User: What chemical problem does this site on gamma-glutamylcyclotransferase from Cyanophyceae pose for a 79-residue minibinder?

Target: MNMQSIHKCEQKITNQKLHNVFAYGSNLNPMRLRSRLRNWDGSYQLASLPGYELRFNMFAEQQRVGANIVPHPTRHVRGIIIQLDEIDLFELDKYEGHPILYQRVEVKVNLDNTSRMNAYTYVAQPQWITEGLLPTVDYLEHIINGALVCGLPADYIQAIQKLGTILRRN

Starting binder: MEEEEKRFEIKIFILKVFRMIFRLLEGGFDDEEVDKLWFRLYFASVYLNKGEFEESFRILIALREEVKRLLEEIDEDEE

A model of the two together, with the target as the first chain:
């Protein structure tokens, strides 16, 4: 028995009661996730969510917005899949303000060209969507740092930077 | 326009109370008590969505005062 086999066995046992969650915004940062979650093992996989695009349009304060995703026929969102037990899923729900602020929804994400999975993710409730604002510099930097740490592609990270510093027309 | 202004005011109020409850959660306040406060905030948001502004305000005012008291208890324990 080698260490690889032992590790896979432990993950398989844990996965029998786990929920997949796709993170694309402030939850890309593992330090933030670990500070909010109780049982999460710290592992994640890179993933993409087709049919959505990243926006900064979740009303957070009078002049501020947070990250959200909205349907888009040809774009995709890059992020990570984490696996949470029920306790951690409910803890994350609280930090996301579900169902008041964000709604937890089920989506299909791609791990690679041939691997797909069902996952939960969080989308802004419609009444909180606000256009014409930018995230704060600190908030944007937090997301960029999380994206760098978890290993999102450099061109996607550059796209996030543009999105958070240039107002879109709606 | 008066309706739109009331909705905006209530949305700001919900966010303020949410952040206050969030501070209790981060401070290690009892999970079951946090859940009760959360359900009350949820009802305020339901009333907002239905256009029942007076009911939403009433819930938020009472909730803010209760959460403020609980936050003061945490600060006293730290002293």
């Amino acid at each position: 028995m080698n260490m690889q086999s032992i590790h896979k066995c432990e993950q398989k046992i844990t996965n029998q009661k786990l929920h997949n969650v796709f993170a694309y915004g402030s939850n890309l940062n593992p330090m933030r996730l670990r500070s909010r979650l109780r049982n999460w093992d710290g592992s994640y996989q890179l993933a993409s969510l087709p049919g959505y695009e990243l926006r900064f349009n979740m009303f957070a304060e009078q002049q501020r917005v947070g990250a959200n995703i909205v349907p888009h026929p040809t774009r995709h969102v890059r992020g990570i899949i984490i696996q949470l037990d029920e306790i951690d899923l409910f803890e994350l729900d609280k930090y996301e303000g579900h169902p008041i602020l964000y709604q937890r929804v089920e989506v299909k994400v791609n791990l690679d060209n041939t691997s797909r999975m069902n996952a939960y993710t969080y989308v802004a409730q419609p009444q909180w969507i606000t256009e014409g604002l930018l995230p704060t510099v600190d908030y944007l930097e937090h997301i960029i740092n999380g994206a760098l740490v978890c290993g999102l592609p450099a061109d996607y990270i550059q796209a996030i930077q543009k999105l958070g510093t240039i107002l879109r027309r709606n | 326009m008066e309706e739109e202004e009331k909705r905006f005011e209530i949305k700001i109020f919900i966010l303020k109370v949410f952040r206050m409850i969030f501070r209790l959660l981060e401070g290690g306040f009892d999970d079951e008590e946090v859940d009760k406060l959360w359900f009350r905030l949820y009802f305020a948001s339901v009333y907002l969505n239905k256009g029942e502004f007076e009911e939403s305000f009433r819930i938020l005012i009472a909730l803010r005062e209760e959460v403020k008291r609980l936050l003061e208890e945490i600060d006293e324990d730290e002293e």

Advisor: The site mixes aromatic and aliphatic side chains with charged ones and a loop, so a binder must cover nonpolar surface without stranding polar groups. Ours approaches with its first two helices. All structures and outcomes here are computed predictions, not measurements.

User: What does Lys11Phe do in the binder's first helix?

Advisor: It is predicted to be very harmful. Lys11 hydrogen-bonds to the backbone of target Gln127 and lies against target Trp128. Phenylalanine cannot donate that bond, which may be why the model finds no reliable placement for the binder.

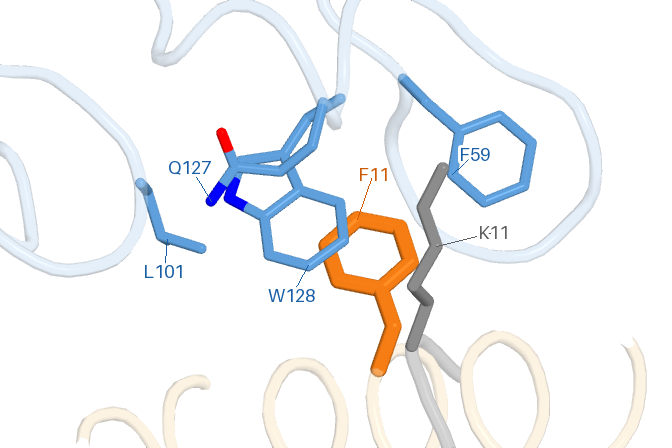
Lys11Phe near target Phe59, Gln127 and Trp128, with the old side chain gray, the new one orange and target residues blue. Throughout, dashed lines are the polar contacts of just the one model drawn; a bond that most other predictions lack is treated as absent in the text.

User: And Asn49Lys, in the second helix?

Advisor: The mutation is predicted to be harmless, but no improvement. Asn49 hydrogen-bonds to target Gln127, whereas lysine only grazes it, so this bond seems dispensable. The starting design stays.

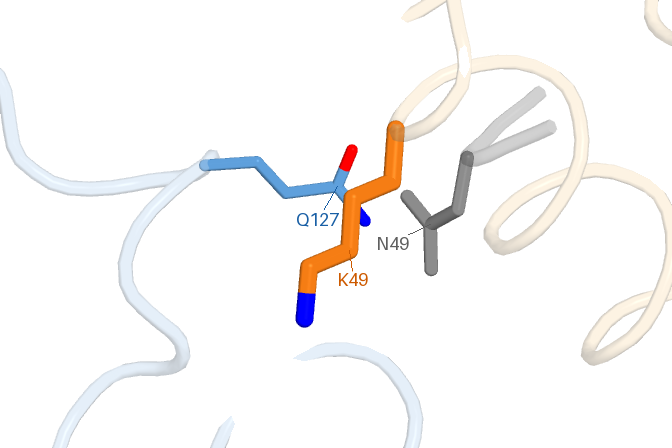
Asn49Lys beside target Gln127.

User: What about Lys11Val?

Advisor: By the model, this candidate is far less likely to bind, and its placement is uncertain. Valine has neither lysine's reach along target Trp128 nor its amine for the Gln127 backbone.

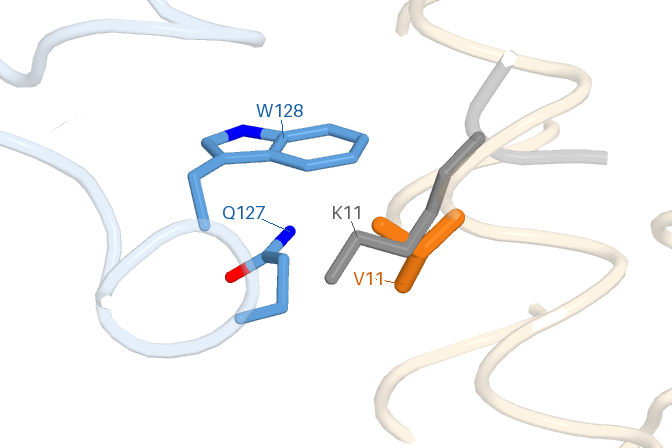
Lys11Val with target Gln127 and Trp128.

User: Suppose Lys11Met comes with Ile14Ala and Asp35Pro.

Advisor: The set is predicted to be harmful, again with no dependable pose. Methionine lacks the amine, alanine shortens a side chain resting on target Trp128, and proline removes a salt bridge to target Lys94 and may distort the second helix. Any of these could be responsible.

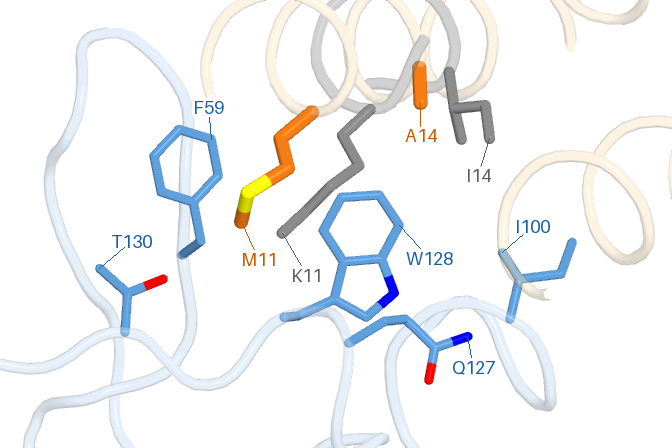
Lys11Met and Ile14Ala near target Phe59, Gln127 and Trp128.

User: How does Trp38Tyr fare in the second helix?

Advisor: It makes the binder far more likely to bind, by the model. Tryptophan rests on target Gly97 and Ile100. Tyrosine keeps those contacts, adds target His98, and hydrogen-bonds to the backbone of Gly97 and His98. A ring tipped with a hydroxyl apparently suits a loop offering both nonpolar surface and free backbone groups. This becomes the best design so far.

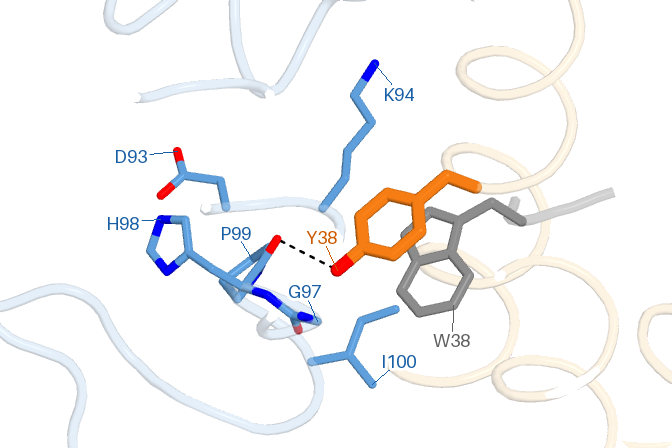
Trp38Tyr against target Gly97, His98 and Ile100.

User: What if we add Phe8Leu, Ile12Glu and Asp77Ala?

Advisor: Together they are predicted to be helpful, and all three carry forward. Leu8 touches target Phe59, where Phe8 has no stable contact in the Tyr38 design. Glu12 leans on that ring as isoleucine does, while position 77, in the third helix, stays off the interface. Binder Lys11 also gains Phe59, and binder Glu26 gains target Tyr95. No single mutation can take the credit.

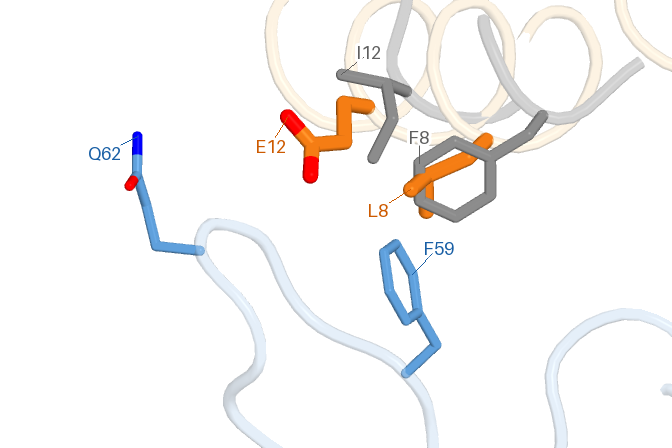
Ile12Glu and Phe8Leu near target Phe59 and Gln62.

User: What happens with Arg19His in the first helix?

Advisor: It is predicted to be neutral and is not kept. Histidine still touches target Glu61 but loses arginine's salt bridge to it. It also avoids the like charge of nearby target Arg64, so the effects may cancel.

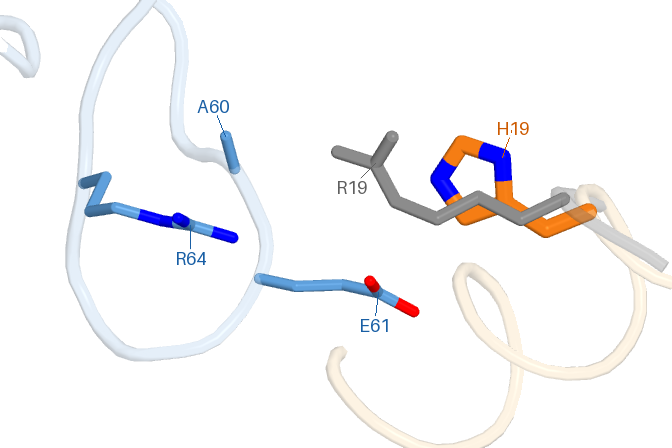
Arg19His near target Glu61 and Arg64.

User: And Leu41Arg in the second?

Advisor: The model makes this candidate far less likely to bind and cannot place it with confidence. Leu41 sits against target Ile100, and a long, charged side chain probably fits badly in that nonpolar contact.

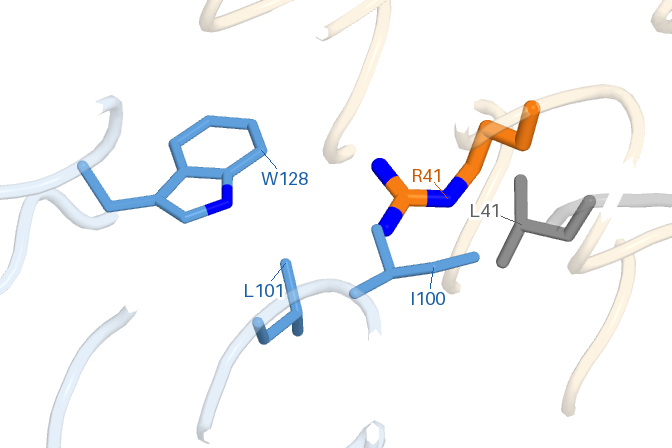
Leu41Arg near target Ile100, Leu101 and Trp128.

User: How do Phe18Tyr, Arg19Gln and Asn49Ala work together?

Advisor: They are predicted to be harmless, with no real gain, and are left out. Tyr18 hydrogen-bonds to the backbone of target Lys94 and trades target Leu101 for Ile100. Gln19 lets go of target Glu61. Ala49 loses its hydrogen bond to target Gln127, which binder Ser45 now engages, and binder residues 25 and 26 leave target Tyr95. Gains and losses seem to balance.

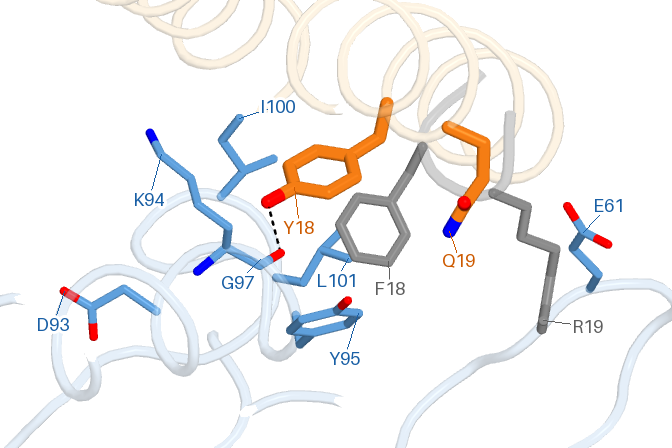
Phe18Tyr and Arg19Gln near target Glu61, Lys94, Gly97 and Leu101.

User: What about Glu12Leu, Lys16Asn and Phe22Asp?

Advisor: This combination is predicted to be very harmful. Leu12 keeps target Phe59, and Asn16 loses only a faint touch on target Glu61. Asp22 gives up phenylalanine's contacts with target Arg36 and Tyr95. The binder shifts, and its Leu25 leaves target Lys94 and Tyr95. Replacing nonpolar surface with charge at 22 is a plausible cause, though it is not isolated.

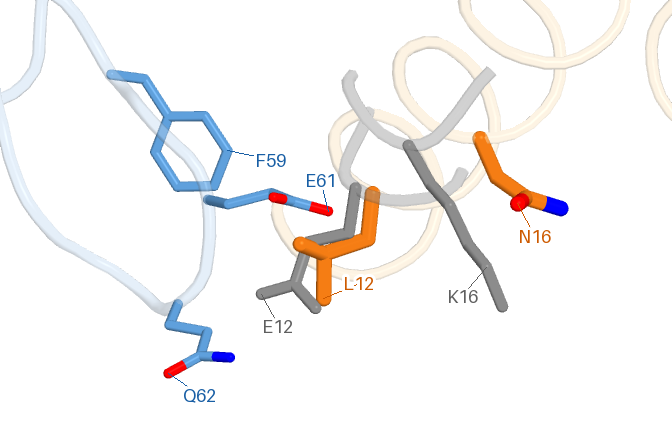
Glu12Leu and Lys16Asn near target Phe59 and Glu61.

User: And Glu26Asp with Asp35Leu and Tyr38Lys?

Advisor: Binding becomes far less likely, by the model. Asp26 leaves target Tyr95 and takes over the salt bridge to target Lys94 that Leu35 cannot make. Lys38 still reaches target Ile100 and the His98 backbone but loses Gly97, and binder Lys11 loses its bond to target Gln127. The missing tyrosine ring may matter most, although the other mutations could contribute.

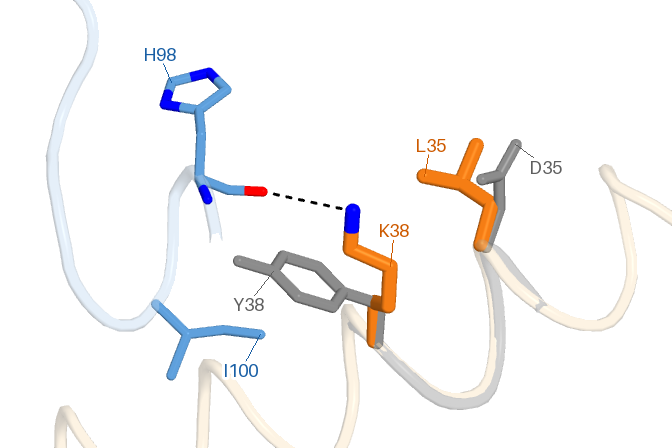
Tyr38Lys and Asp35Leu with target His98 and Ile100, the old binder laid onto the new pose.

User: What do Phe18Leu, Arg19Ile, Phe22Tyr and Ser45Ile do?

Advisor: They are predicted to be very harmful as a group, leaving no trustworthy pose. They alter the side chains facing target Gly97 and Leu101, Glu61, Tyr95 and Ile100, respectively. The contacts cannot say which is at fault.

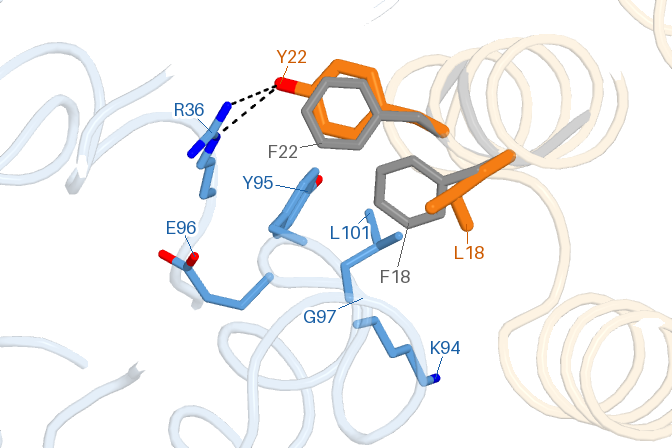
Phe18Leu and Phe22Tyr near target Arg36, Tyr95, Gly97 and Leu101.

User: How about Phe22Val alone?

Advisor: This mutation is predicted to be helpful and joins the best design so far. Valine keeps target Tyr95 but releases target Arg36, which now forms a salt bridge with binder Glu26. The smaller side chain may make room for that pair while preserving the nonpolar contact that aspartate lacks.

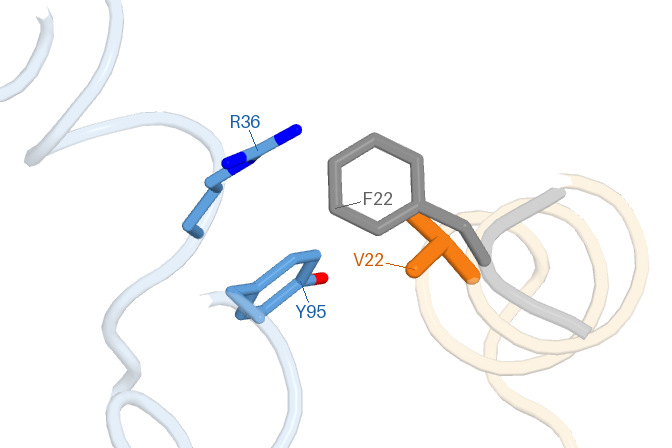
Phe22Val with target Arg36 and Tyr95.

User: What comes of Phe18His, Arg19Ser, Leu25Met and Asp75Ala?

Advisor: By the model, the candidate is more likely to bind, so all four carry forward. His18 retains phenylalanine's contacts with target Gly97 and Leu101 and adds a hydrogen bond to the target's Lys94 backbone. Ser19 hydrogen-bonds to target Glu61, which Arg19 no longer holds steadily in the Val22 design. Met25 covers target Lys94 and Tyr95 as leucine does, and position 75 stays off the interface. The new bonds may help, but Tyr18 also reaches that backbone in a candidate showing no gain, so the credit stays with the group.

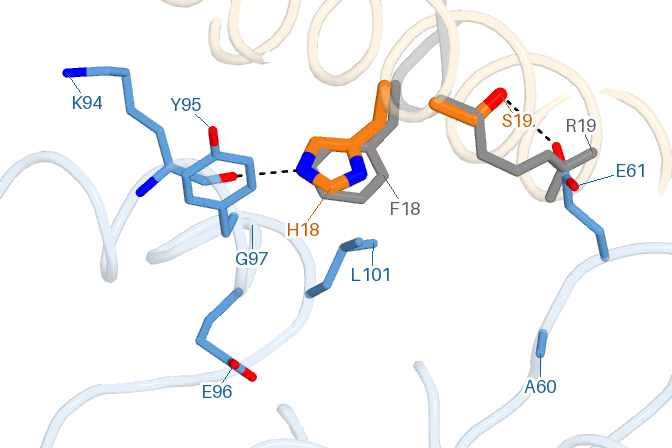
Phe18His and Arg19Ser near target Glu61, Lys94, Gly97 and Leu101.

User: And Lys16Tyr, Ser19Ala and Glu26Asp?

Advisor: These are predicted to be neutral overall and are not adopted. Tyr16 and Ala19 both lose touch with target Glu61. Asp26 exchanges the salt bridge to target Arg36 for a hydrogen bond to target Tyr95. Neither that bridge nor the Ser19 bond looks essential.

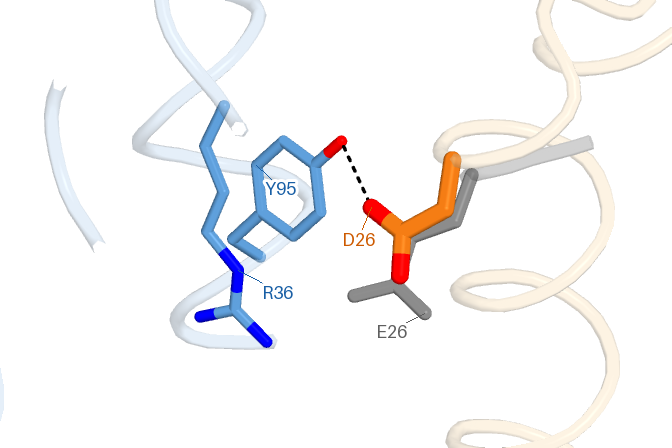
Glu26Asp with target Arg36 and Tyr95.

User: What does Asp35Asn change?

Advisor: It is predicted to be harmless, with no benefit, so Asp35 stays. The salt bridge to target Lys94 becomes a hydrogen bond, suggesting that a neutral polar partner suffices.

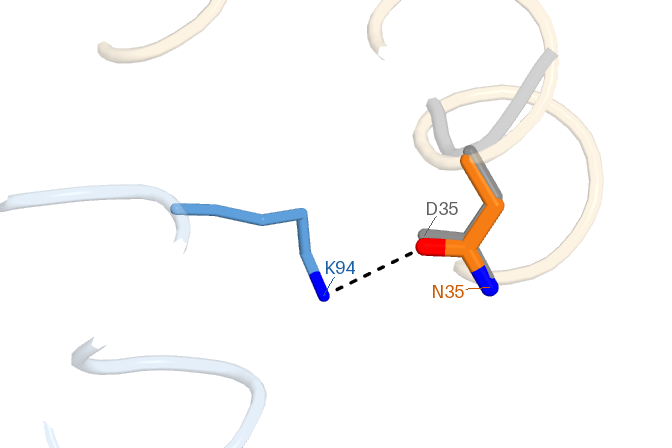
Asp35Asn beside target Lys94.

User: Which design is best overall?

Advisor: The one carrying Phe8Leu, Ile12Glu, Phe18His, Arg19Ser, Phe22Val, Leu25Met, Trp38Tyr, Asp75Ala and Asp77Ala. By the model, it is far more likely to bind than the starting design, and its interface is predicted with confidence.

Final binder: MEEEEKRLEIKEFILKVHSMIVRLMEGGFDDEEVDKLYFRLYFASVYLNKGEFEESFRILIALREEVKRLLEEIAEAEE

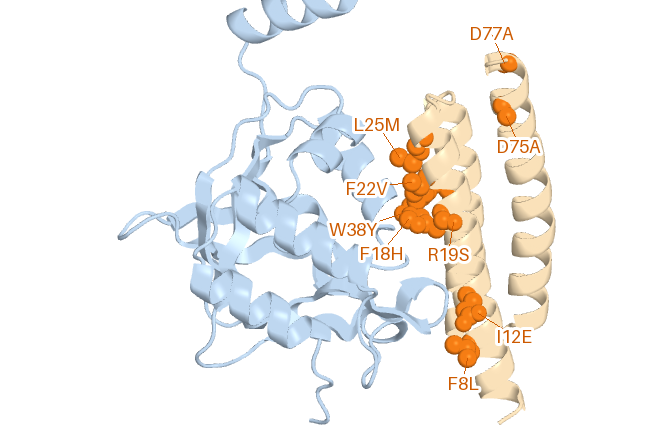
The final complex, with the target pale blue, the binder pale orange and side chains that differ from the start as orange spheres.

User: So what does this target want from a binder?

Advisor: The predictions favor tyrosine at binder position 38, bonding to the backbone of target Gly97 and His98, lysine at 11 for target Gln127 and Trp128, and leucine at 41 against target Ile100. They also favor a small nonpolar residue at 22 beside target Tyr95.

Less individually tested support comes from binder Leu8, Ile14 and Leu15 across target Phe59 and Trp128, binder Tyr42 on target Pro99 and Ile100, and a hydrogen-bonding ring at binder position 18. Binder position 35 accepts an acid or an amide facing target Lys94, while 19 and 49 tolerate variety.

The predictions argue against nonpolar replacements for Lys11 and arginine at 41. Less firmly, since they appear only alongside other mutations, they also argue against aspartate at 22 and lysine at 38.